Q: What is the target?

A: A Bacteroidales protein annotated as containing a tryptophan/threonine-rich plasmodium antigen C-terminal domain. All structures and binding effects here are computed, not measured.

Q: The target sequence is: MATKKLTNEFMEKILNDSAWKELSREFQWREQMLEKHKNKVDWKEISKNSNIVWTPSMLERFKKLIDWKELSKTSCETIISIECLEQFKDYWDWTELSRNRNLEFNYQMIDRLIDQWDWSELINLWRREELYNIDFLERYADKISSSKLQDSRLWQQLVENRTKELKQEVIE

The starting nanobody is: QLQLVESGGGLVQAGGSMRLSCAASRNVDLIYTGWHRQAPGKQRELVAKIFFGEIDYADSVKGRFTISRDNTKNTVYLQMNSLKVEDTAVYYCAALASKPFGFYWGQGTQVTVSS

Where do they meet?

A: On a helical site with hydrophobic I134, L137, A141, L149 and W155, and acidic D135, E138 and D142. Numbering is sequential along each chain; here, residues up to 115 are the binder's and higher ones the target's. Each mutant derives from the best design so far, the parent.

Q: Y32I, K49T and F103P: keep or toss?

A: Toss; predicted binding is far worse. Y32 hydrogen-bonds to E138, K49 forms salt bridges with D135 and E138, and F103 lies against L137, E138 and A141. With all three replaced, the mutant has no reliable pose.

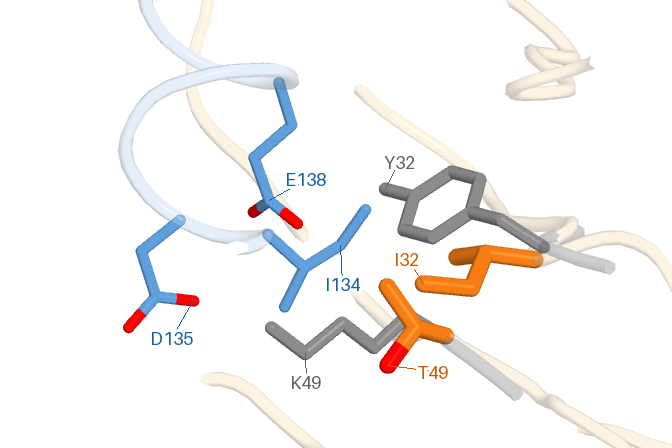
Y32I and K49T on the parent's pose near I134, D135 and E138, with old side chains gray, new ones orange and target residues blue. Here and below, any dashes link polar atoms that lie close in one sampled model; a bond that most other predictions lack is treated as absent in the text.

Q: How would F101S with F103H change the interaction?

A: It would weaken greatly, by prediction. These CDR3 phenylalanines cover a largely hydrophobic surface, F101 meeting L149, Q150 and W155. Polar replacements probably cover it poorly, and no clear pose emerges.

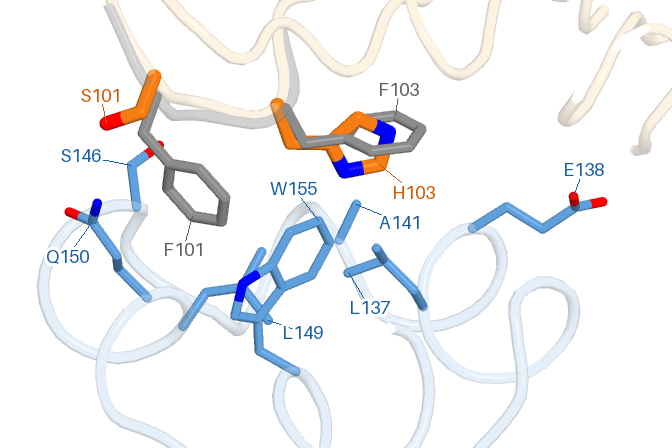
F101S and F103H on the parent's pose near L137, L149 and W155.

Q: What happens to binding with Y32E and F101L?

A: Predicted binding deteriorates sharply, leaving the pose uncertain. Glutamate would put a negative charge beside E138, the tyrosine's hydrogen-bond partner, and leucine may fit differently against W155.

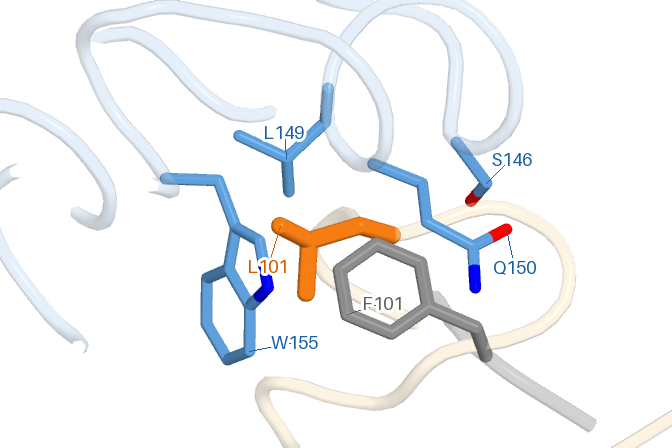
F101L on the parent's pose near L149, Q150 and W155.

Q: Keep or toss F52E with F101N?

A: Toss; modelled binding falls steeply. F52 in CDR2 rests against R162. Glutamate could in principle pair with that arginine, but no dependable pose supports this, and asparagine may be too polar for L149 and W155.

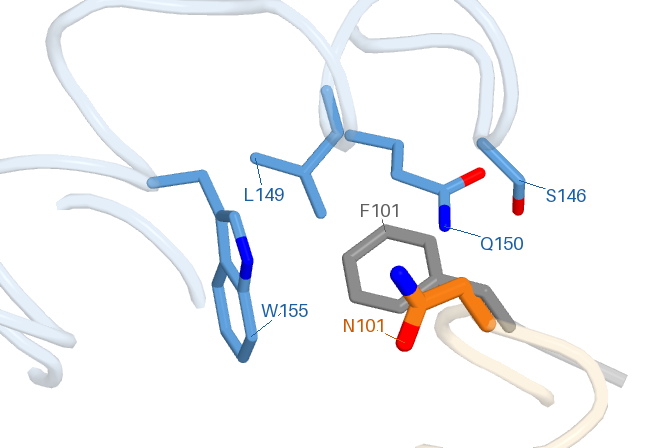
F101N on the parent's pose near L149, Q150 and W155.

Q: How would S98T and F101V affect the interaction?

A: They are predicted to strengthen it, so this mutant becomes the parent. S98 has no steady contact, whereas threonine, with its extra methyl, meets W155. The smaller valine still reaches L149, Q150 and W155. These beta-branched residues may seat CDR3 more snugly, though neither earns the credit alone.

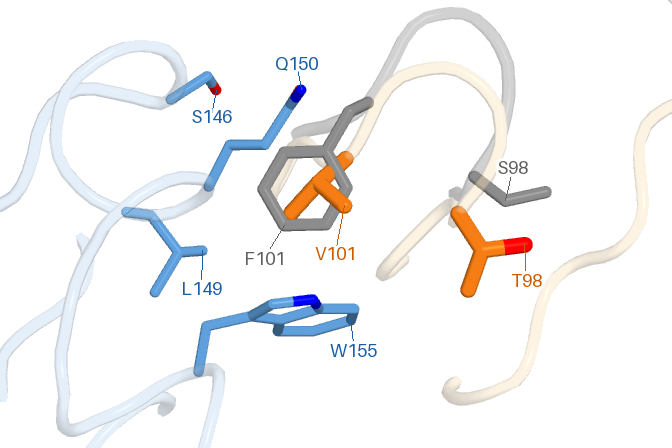
S98T and F101V near L149, Q150 and W155.

Q: What happens when the binder carries L96G and T98I?

A: Computed binding worsens greatly, with no settled pose. The parent's L96 touches L137 and W155. Glycine removes that side chain and may loosen the loop, while isoleucine could crowd W155 where threonine fits.

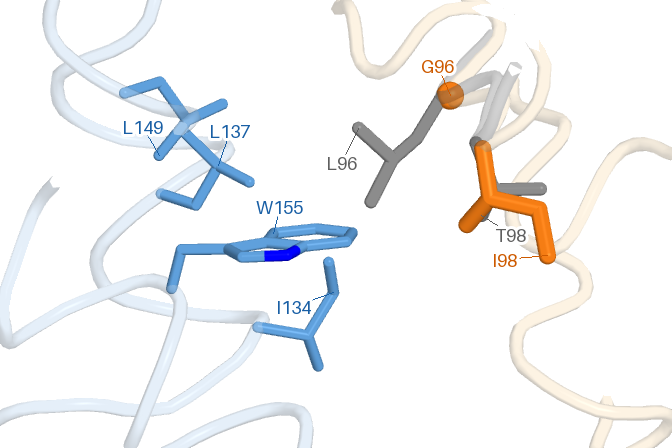
L96G and T98I on the parent's pose near L137 and W155.

Q: K49H, L96W and F103D: keep or toss?

A: Toss; binding is expected to be far weaker. The pose is unclear, but mostly neutral histidine probably forfeits K49's salt bridges, tryptophan may overfill L96's space, and aspartate replaces a packed ring with negative charge near E138.

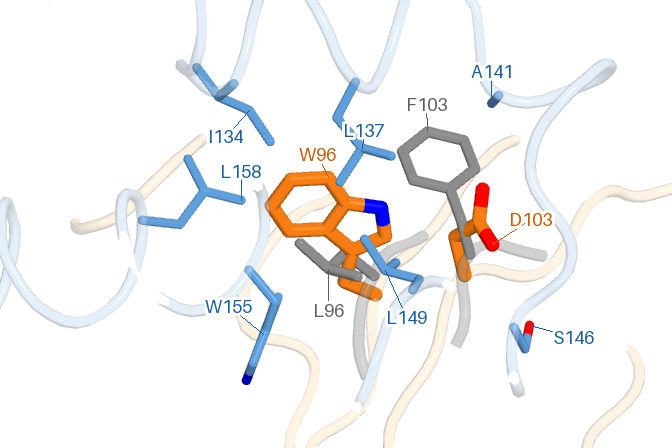
L96W and F103D on the parent's pose near L137, A141 and W155.

Q: How would F51E with F103Y change things?

A: The predicted interaction weakens severely, and no convincing pose remains. F51 leans on I134, a poor partner for glutamate. Tyrosine adds a hydroxyl that may not fit where F103 meets L137, E138 and A141.

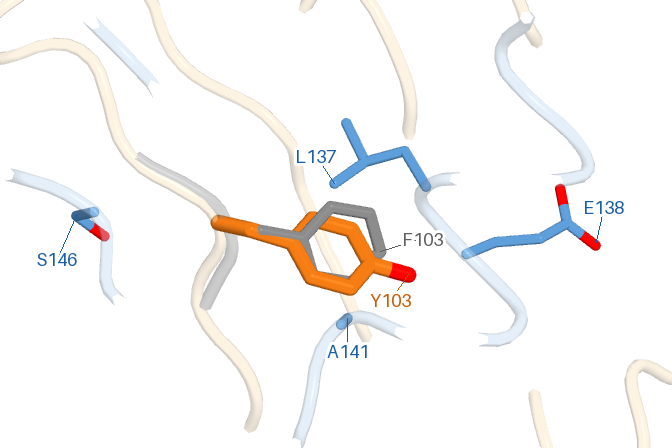
F103Y on the parent's pose near L137, E138 and A141.

Q: What happens if F103Y comes with I31V instead?

A: Modelled binding again drops steeply, without a reliable pose. I31 in CDR1 touches W155 in the parent, and valine shortens it by one carbon. Such a mild companion raises suspicion of F103Y without isolating it.

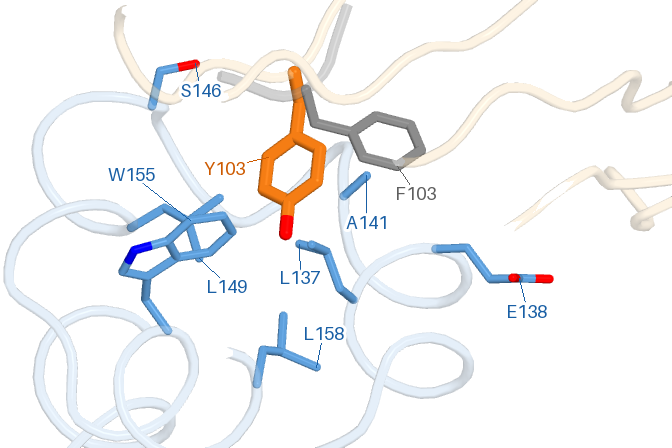
F103Y on the parent's pose near L137, A141 and W155.

Q: Keep or toss I31W with F51V?

A: Toss; predicted binding is much poorer and the placement uncertain. Tryptophan may be too bulky where I31 meets W155, and valine may be too short to replace F51 against I134.

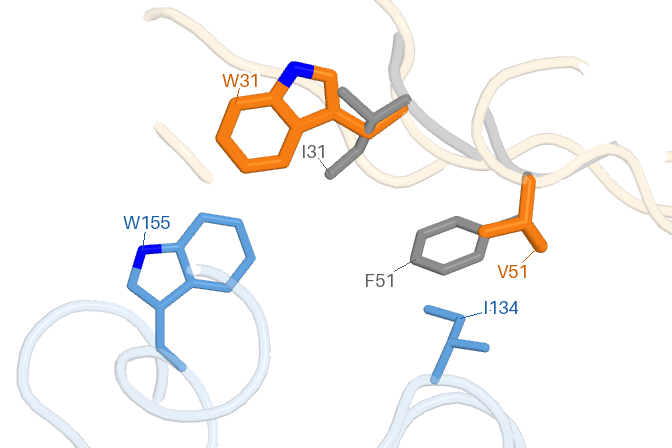
I31W and F51V on the parent's pose near I134 and W155.

Q: How would T98S and V101L alter the interaction?

A: It would be far weaker, by prediction, with no trustworthy pose. Serine restores a residue that has no steady hold on W155 in the starting design. Leucine branches farther out than valine, so shape may matter beside L149 and Q150.

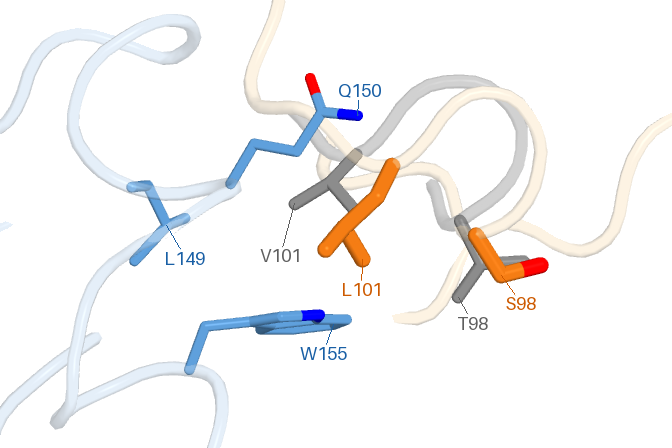
T98S and V101L near L149, Q150 and W155.

Q: What happens with F51D and F103Y?

A: Computed binding deteriorates badly, and the pose is unresolved. Aspartate replaces the ring on I134 and could repel the nearby target acids. Tyrosine may again fit poorly by L137 and A141, but its share cannot be separated.

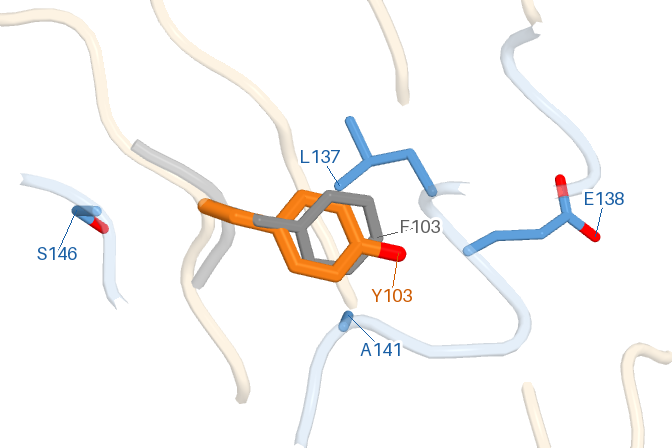
F103Y on the parent's pose near L137, E138 and A141.

Q: T33M, F51Y and A97S: keep or toss?

A: Keep; predicted binding improves, making this the parent. Y51 retains aromatic contact with I134. Position 33 has no steady target contact before or after, and S97 only grazes W155, where alanine makes no lasting contact. These contacts do not explain the gain.

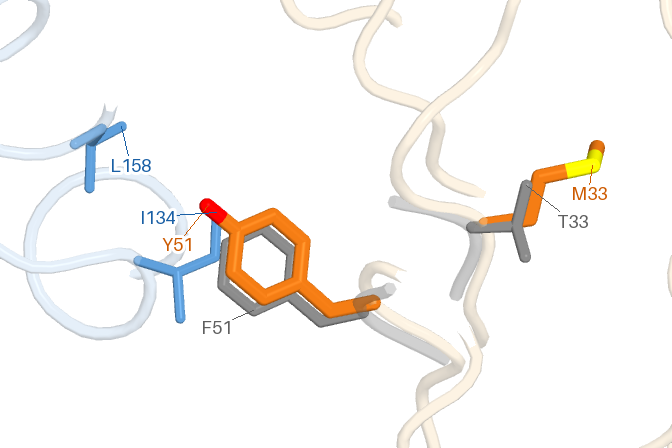
F51Y and T33M with target residues I134 and L158.

Q: How would T98N with V101L change the interaction?

A: It is predicted to weaken greatly. L101 still meets L149, Q150 and W155, but N98 loses threonine's contact with W155. Y32's hydrogen bond to E138 also disappears, as does the packing of L96 against W155 and W105 against A141, suggesting a wider shift.

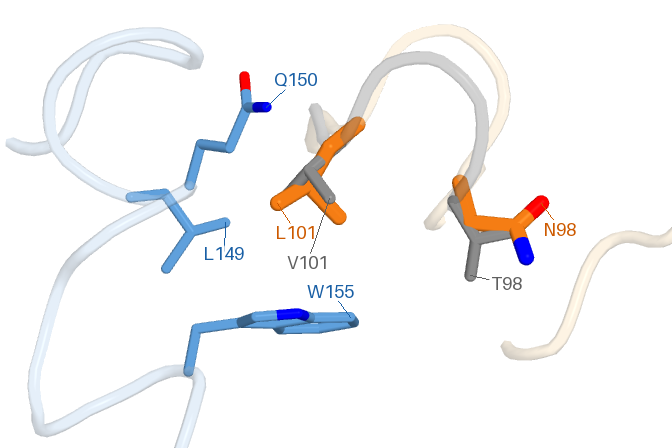
T98N and V101L near L149, Q150 and W155.

Q: What happens with V101I and G102Q?

A: Expected binding falls sharply, with no clear pose. Isoleucine enlarges the side chain facing L149, Q150 and W155. G102 only brushes S146, and glutamine may crowd that spot or restrict the loop's backbone.

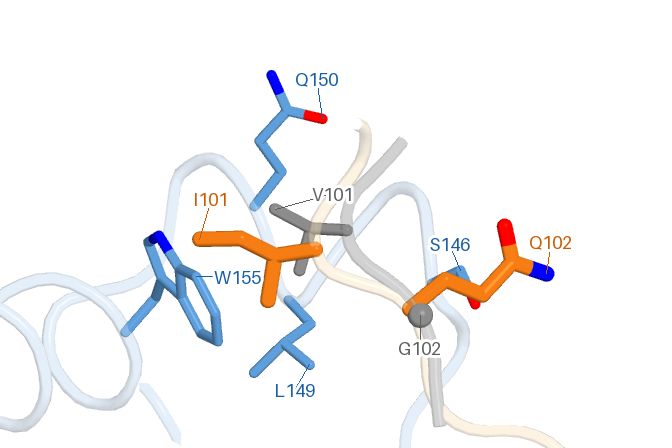
V101I and G102Q on the parent's pose near S146, L149 and W155.

Q: Keep or toss Y32K, S97F and V101I?

A: Toss; modelled binding is far worse and the pose doubtful. Lysine might suit E138's charge but gives up Y32's ring against I134. Phenylalanine and isoleucine both add bulk near W155, where room may be limited.

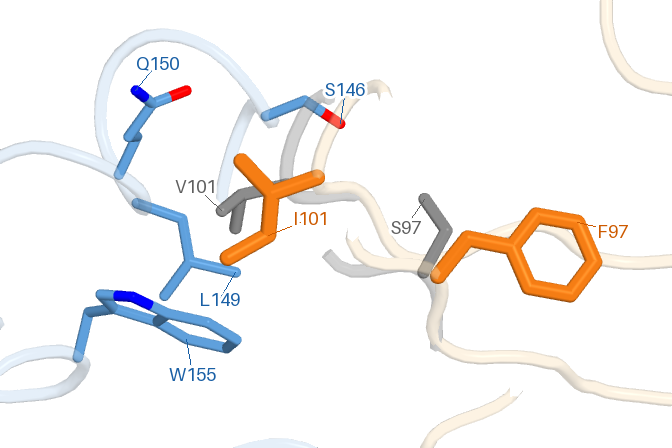
S97F and V101I on the parent's pose near L149, Q150 and W155.

Q: Which design is best overall?

A: The one carrying T33M, F51Y, A97S, S98T and F101V. It is predicted to bind far better than the start, with moderate confidence in its interface. Its sequence is: QLQLVESGGGLVQAGGSMRLSCAASRNVDLIYMGWHRQAPGKQRELVAKIYFGEIDYADSVKGRFTISRDNTKNTVYLQMNSLKVEDTAVYYCAALSTKPVGFYWGQGTQVTVSS

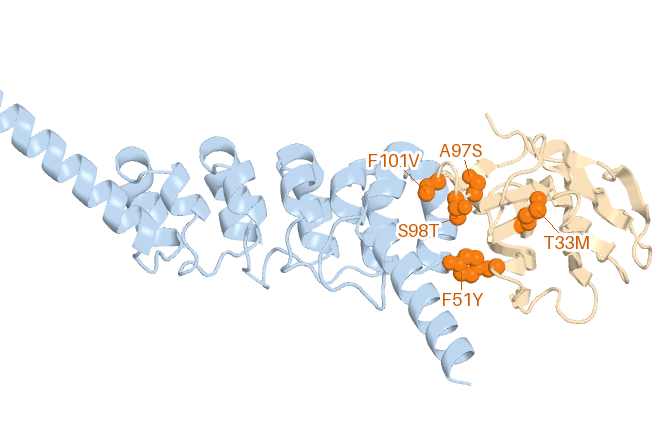
The final complex, with the target pale blue, the binder pale orange and substituted side chains as orange spheres.

Q: What does this target want from a binder?

A: The predictions favor positive charges and hydrogen-bond donors facing its acids: K49 at D135 and E138, Y32 at E138, and R44 and W105 at D142. They favor aromatic rings at 51, against I134, and at 103, against L137 and A141. Around W155, they favor L96 with compact T98 and V101. F52 lies on R162, while H36 and L46 border E138; those last two, like R44 and W105, are never varied.

They argue against acids at 32, 51 or 103, replacing F103 even with tyrosine, and polar residues, leucine or isoleucine at 101. Because every mutant combines substitutions, these single-position preferences remain inferences.